Student: The target is a periplasmic protein from Vitreoscilla, or possibly one domain of it: MGSVMIPTLKKTTLGCVLFVSFFACMQTAHAVGMNCNTSQLGLTPTQKNQLRQLRHEYRTLRDDMTRKKPSAATARRDLVQILMQDDFNDHAARQYVSQKYLYNAELDMQDLRMQHYFFKVLTPQQKQQWLSQCQ

The starting minibinder is: DRELDRALDRRFDRAARRAGDPELRRRMGPRHRRVFYAAFRALERARRSGADPISVKLRVYFLFDDEDDYDLLLRLFRRAR

Folding the sequences together gives this model.
């Protein structure tokens, strides 16, 4: 029951030109969408399977990282506890500051690792073509 | 983020009606729509953080199970105003 159920949705895209959103996200999505398809690279069936597996691994990773994200309520509680003390607790402050940066750094590391794996699936010629198209 | 989600819902519904396919939401389902909105949120966050344009584009690509879903997203956004 995967994404195969969507082939009929192709009829809904007929004739549209440019769409403008009153949010900046539309312009950003438009830029990404114009140039970053892999469908024009001539991917082999083996490459398509590797990319499908990689996309699955990415979603699993992101779900796992979401579970590990520090909650806003916890972060606020920790901050208030530091601010309400008579003395500044350096240890608690360092933990508070670093915790949010460490989480984001790990997310960025995993994103970069997956991006590297994406490039490893491609032949040198395909890498060059993708880079020239995904501007 | 809630306000952005509501705005995207309205734009999606308009695009589907304009395309003459009012059943689009049913066929996509909420999970497909959530991937669509997650793509836009990822792009906005990356833009705010100054992420490299290549990295941003790959993050969006990775959100989809199927490249056809990604192509559909792009076509719908061209249709939505």
């Amino acid at each position: 029951m995967g994404s195969v159920m969507i082939p009929t949705l192709k009829k809904t895209t007929l004739g549209c030109v440019l769409f403008v959103s009153f949010f900046a996200c539309m312009q950003t999505a438009h830029a990404v969408g114009m140039n970053c398809n892999t469908s024009q690279l001539g991917l082999t069936p083996t490459q398509k399977n590797q990319l499908r597996q990689l996309r699955h691994e990415y979603r699993t990773l992101r779900d796992d990282m979401t579970r590990k994200k520090p909650s806003a309520a916890t972060a606020r509680r920790d901050l208030v506890q530091i601010l309400m003390q008579d003395d500044f607790n350096d240890h608690a402050a360092r933990q508070y500051v670093s915790q949010k940066y460490l989480y984001n750094a790990e997310l960025d590391m995993q994103d970069l690792r997956m991006q590297h794996y994406f490039f490893k699936v491609l032949t040198p010629q395909q890498k060059q073509q993708w880079l020239s198209q995904c501007q | 983020d809630r306000e952005l989600d509501r705005a995207l819902d309205r734009r999606f519904d308009r695009a589907a009606r304009r395309a003459g396919d009012p059943e689009l939401r049913r066929r996509m389902g909420p999970r497909h729509r959530r991937v669509f909105y997650a793509a836009f949120r990822a792009l906005e966050r990356a833009r705010r953080s100054g992420a490299d344009p290549i990295s941003v584009k790959l993050r969006v690509y990775f959100l989809f199970d199927d490249e056809d879903d990604y192509d559909l997203l792009l076509r719908l956004f061209r249709r939505a105003r």

Tutor: Every structure and outcome here is computed rather than measured, so changes in binding reflect how a prediction rates each variant's interface.

Student: What does E44I+L63M do to the binder?

Tutor: It is favored by the calculation and becomes the template. Position 44, in helix 3, has no lasting target contact before or after, and 63, in helix 4, only grazes target R59 either way. The binder shifts its pose, but the contacts don't explain the gain.

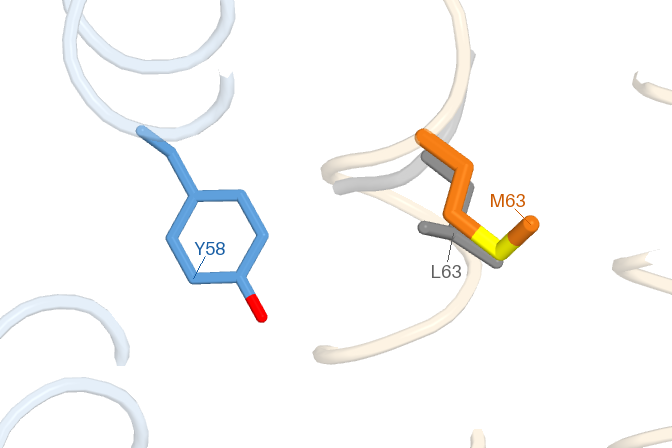
L63M beside target Y58, with the old side chain gray, the new one orange and target residues blue. In every panel, a dashed line is a polar contact in that particular model; the text counts only contacts that most of the models share.

Student: And R59M+F64H+E67M?

Tutor: The calculation strongly disfavors it, and finds no reliable pose. In the template, binder R59 forms a salt bridge with target D111, and the backbone of loop residue F64 hydrogen-bonds to target R55. E67, in helix 5, pairs with that same arginine and hydrogen-bonds to target T38. Methionine cannot form either salt bridge, which may explain the loss.

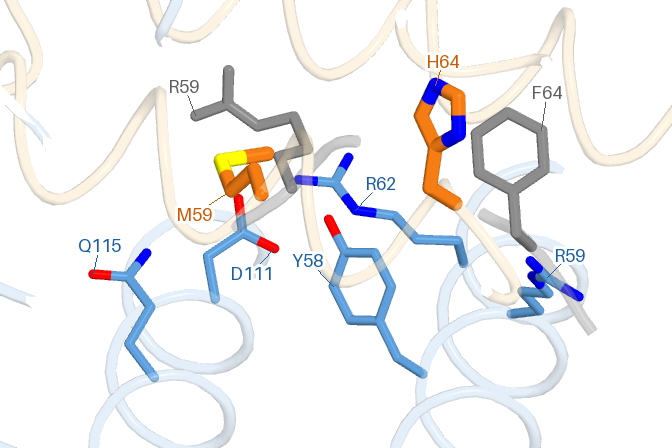
R59M and F64H near target Y58, R59, R62, D111 and Q115.

Student: What about R81N, at the binder's C-terminus?

Tutor: The calculation is indifferent, so the template stays. R81 just brushes target M34, while asparagine makes no stable contact. Binder R78 also leaves M34, so these peripheral contacts seem to matter little.

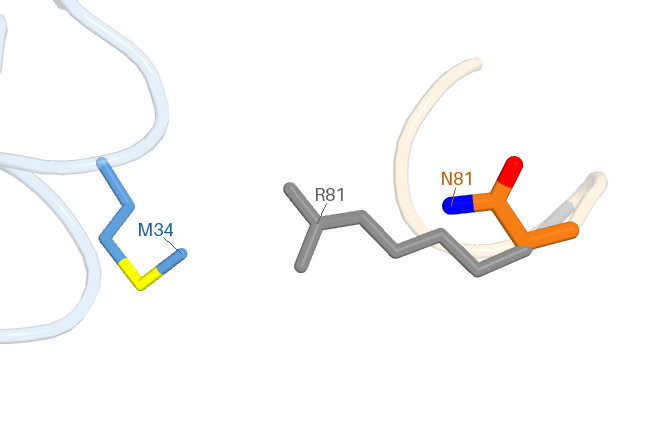
R81N beside target M34.

Student: How does K57Q+L58E fare?

Tutor: It comes out about level and is not kept. Both positions lie in helix 4. K57 rests against target C36 and C134, while glutamine touches C36 and W130 and hydrogen-bonds to Q115. L58 packs against target Q115, F118 and W130, whereas glutamate loses the aromatic contacts and sits near D111, another negative charge. A gain at one position could be masking a cost at the other.

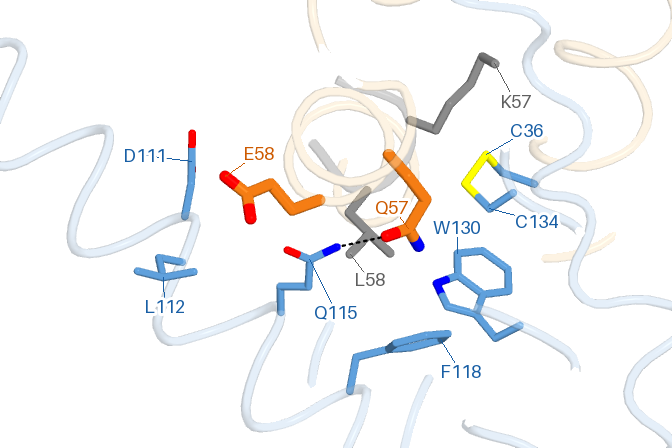
L58E and K57Q among target C36, D111, Q115, F118, W130 and C134.

Student: What happens with L58A+Y61F+L74E?

Tutor: This variant is disfavored by the calculation. Alanine at 58 reaches only target Q115. Phenylalanine at 61, also in helix 4, keeps the tyrosine's packing but lacks the hydroxyl that bonds to target R55. In helix 5, L74 lies against target C36 and N37, and glutamate retains only C36. The pose shifts too, and any of these losses could contribute.

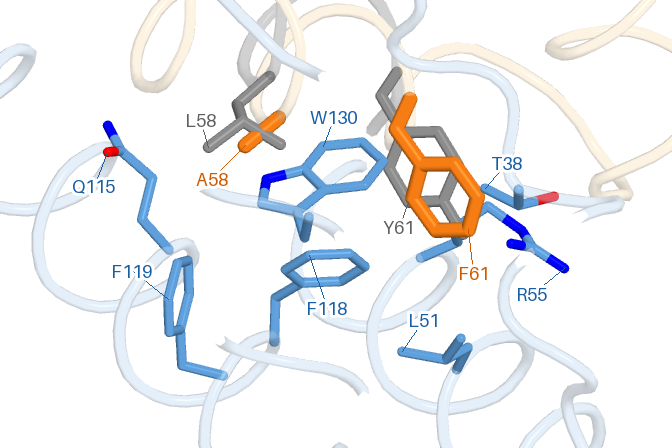
Y61F and L58A with target T38, R55, Q115, F118 and W130.

Student: And P53Y+F62W+L74M?

Tutor: It is disfavored, with no dependable pose. In the template's helix 4, P53 touches target Q135, and F62 nestles among target L54, R55, Y58 and M114. Tryptophan may be too bulky there, but replacing the proline or L74 could equally be responsible.

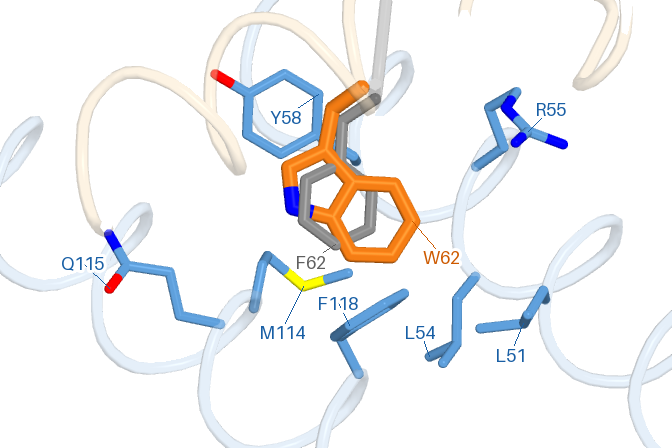
F62W among target L54, R55, Y58, M114 and F118.

Student: What does K57S do alone?

Tutor: It is strongly favored by the calculation and becomes the template. Serine keeps the contact with target C36 and gives up C134. Meanwhile, binder P53 and V56 gain contact with target M34, and F62 reaches target F118. Removing the long, charged lysine probably lets helix 4 settle more snugly.

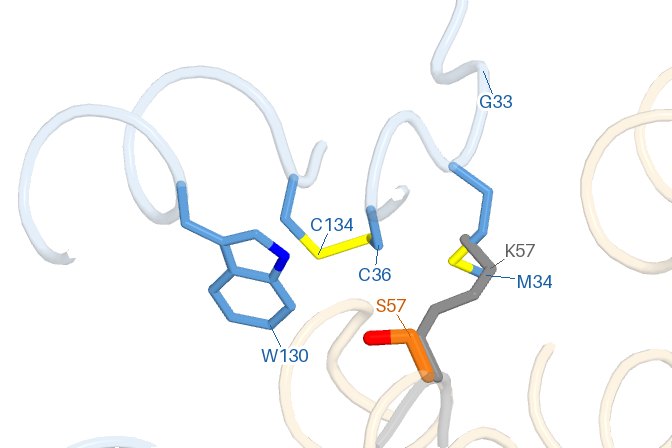
K57S near target M34, C36, W130 and C134.

Student: And S57W at the same position?

Tutor: The calculation disfavors it. Tryptophan touches target M34 and C134 as well as C36, but binder V56 loses M34 and binder R78 loses target G33. The large ring seems to gain contacts at its neighbors' expense, so serine stays.

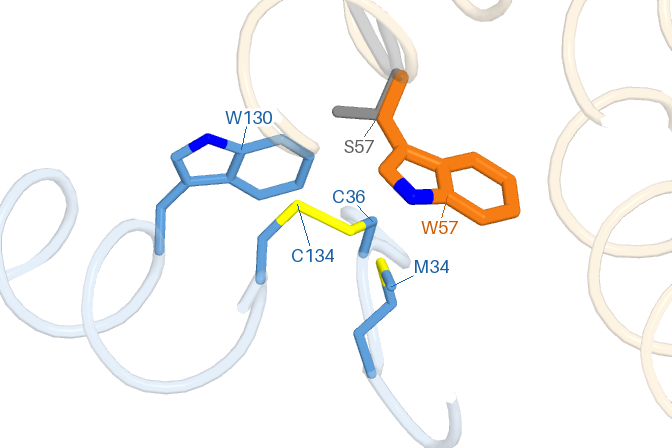
S57W with target M34, C36, W130 and C134.

Student: How about L43E+V56L+L74E?

Tutor: That is heavily disfavored, and its placement on the target is uncertain. Binder L43, in helix 3, and V56 both pack against target M34 in the template, while L74 covers target C36 and N37. Two new negative charges probably suit this largely nonpolar patch poorly, though the larger residue at 56 might also crowd it.

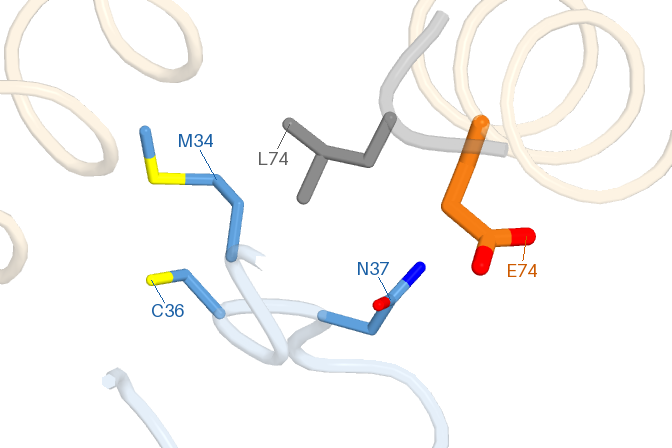
L74E, laid onto the template's pose, beside target M34, C36 and N37.

Student: What comes of A42T?

Tutor: It is neither favored nor disfavored, and is not carried forward. Neither side chain at this helix 3 position holds a target contact. Binder R59 trades packing for a salt bridge with target D111, and F62 loses target F118, with little net effect.

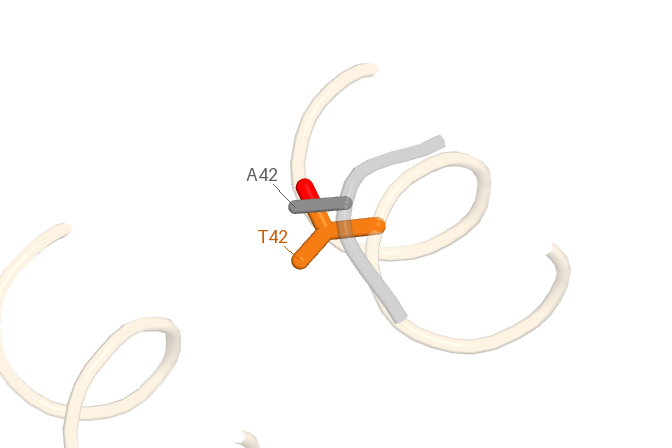
A42T, with no target residue close enough to draw.

Student: And F62L?

Tutor: The calculation disfavors the leucine. It still touches target L54, R55, Y58 and M114, but no longer F118. That contact also disappears with A42T at no clear cost, so the likelier explanation is that an aromatic ring fills this pocket better.

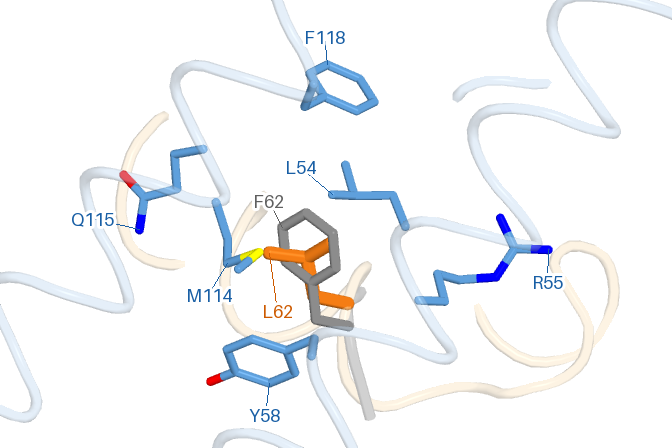
F62L among target L54, R55, Y58, M114 and F118.

Student: What about E67R+L74N?

Tutor: It is strongly disfavored, yielding no trustworthy pose. E67 bonds to target T38 and R55 in the template, and arginine would bring a like charge toward R55. Asparagine also replaces the hydrophobic side chain against target C36 and N37. Either mutation could be costly.

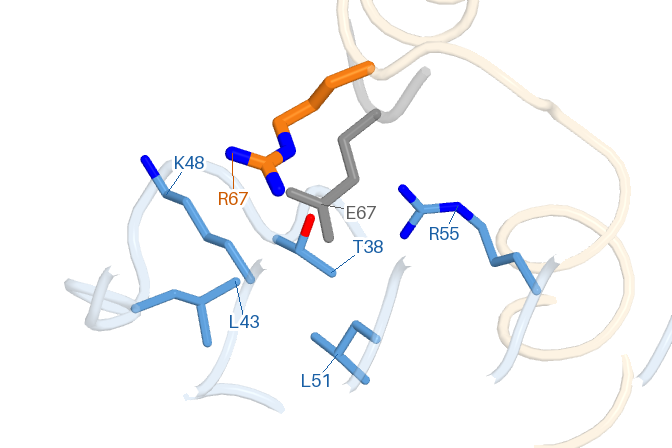
E67R, laid onto the template's pose, near target T38, K48 and R55.

Student: How does L58E+Y61D turn out?

Tutor: The calculation disfavors it by a wide margin and cannot place the binder with confidence. Template L58 packs against target Q115, F118, F119 and W130, while Y61 contacts target T38, R55 and F118. Two carboxylates are probably a poor match for those aromatic rings. Since L58E was tolerated alongside K57Q, I suspect Y61D or the combination, although the template has also changed.

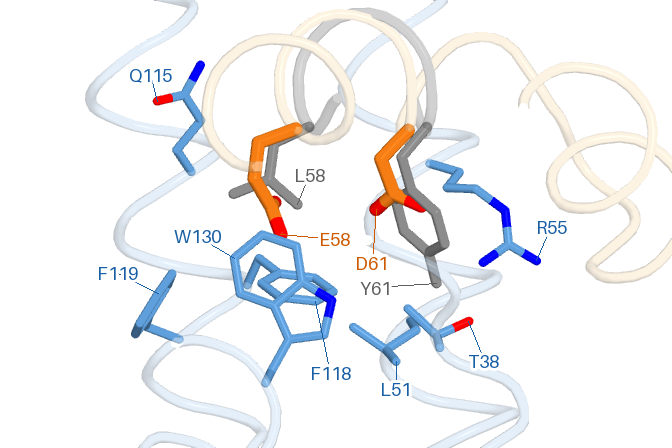
L58E and Y61D, laid onto the template's pose, with target T38, R55, F118, F119 and W130.

Student: And E67F+Y70S+F77D, all in helix 5?

Tutor: These are strongly disfavored together, leaving the pose unresolved. Phenylalanine cannot make E67's polar bonds. Serine removes the ring of Y70, which packs on target C36 and hydrogen-bonds to its backbone. Aspartate puts a charge where F77 meets target M34. Their separate costs are unknown.

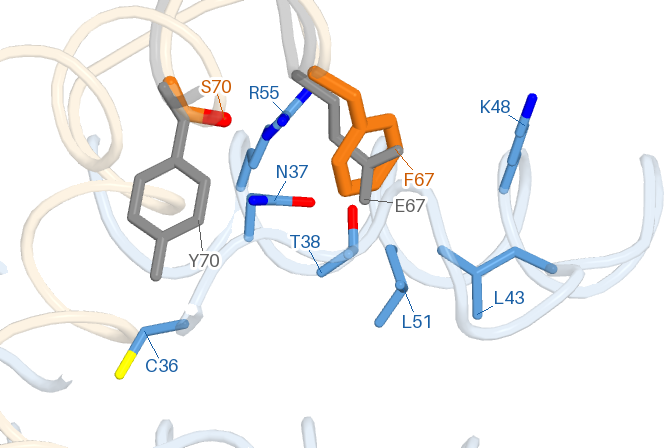
E67F and Y70S near target C36, N37, T38 and R55.

Student: What does L58F+L74A give?

Tutor: A variant the calculation sharply disfavors. Phenylalanine touches the same target residues as L58, but alanine at 74 only skims target M34, C36 and N37. Binder P53 loses target M34 and Q135, and binder I54 loses target W130. The ring may push helix 4 outward, or alanine may leave a gap.

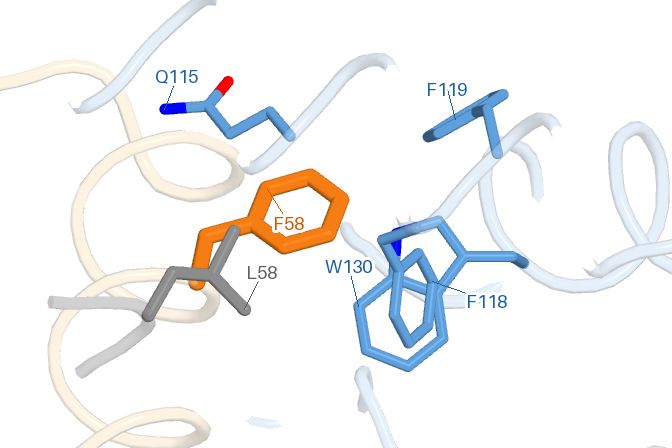
L58F against target Q115, F118, F119 and W130.

Student: And A16V+S57A+F62Y?

Tutor: It is favored by the calculation and becomes the template. Position 16, in helix 1, makes no steady target contact either way. Alanine at 57 stays small and keeps target C36. Tyrosine at 62 keeps target L54, R55, Y58 and M114, loses F118, and adds a hydrogen bond to the M114 backbone. That bond is a plausible benefit, but no variant isolates it.

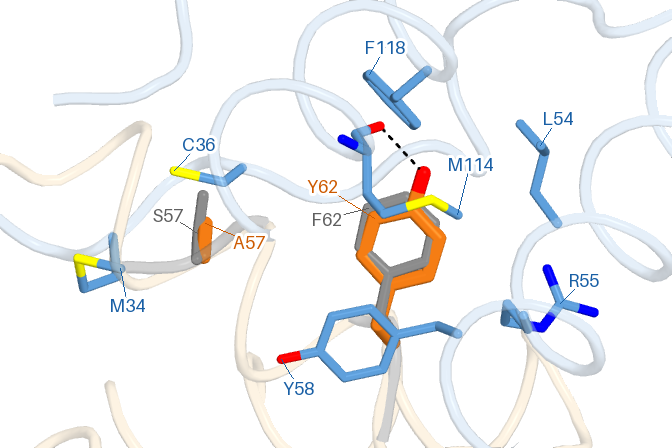
F62Y and S57A with target C36, L54, R55, Y58 and M114.

Student: Which design is best overall?

Tutor: That last one, carrying A16V+E44I+K57A+F62Y+L63M. The calculation strongly favors it over the start and models its interface confidently.

Its sequence is: DRELDRALDRRFDRAVRRAGDPELRRRMGPRHRRVFYAAFRALIRARRSGADPISVALRVYYMFDDEDDYDLLLRLFRRAR

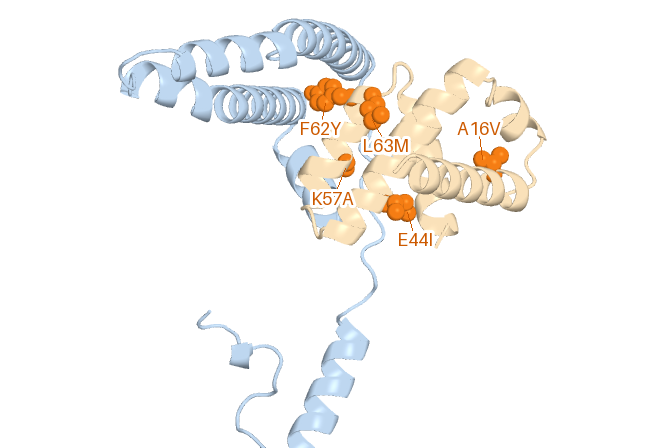
The final complex, with the target pale blue, the binder pale orange and side chains that differ from the start as orange spheres.

Student: So what does this target want from a binder?

Tutor: The predictions favor an interface carried mainly by binder helices 4 and 5. The clearest preferences are a small residue at 57, serine or alanine, against target C36, and an aromatic ring at 62, phenylalanine or tyrosine, beside target Y58 and M114.

Other preferences are less certain, because they rest on contacts and combined mutations. The best designs keep binder I54 and L58 against target W130 and its neighbors. They surround target M34 with nonpolar L43, P53, V56 and F77, and lay Y70 and L74 against target C36. Binder Y61 and E67 bond to target R55, D65 pairs with target R59, and D71 hydrogen-bonds to target N37.

The predictions argue against lysine or tryptophan at 57 and leucine at 62. They also suggest avoiding new charges on the nonpolar patches, and keeping both E67 and L74, since every variant that replaces either is disfavored.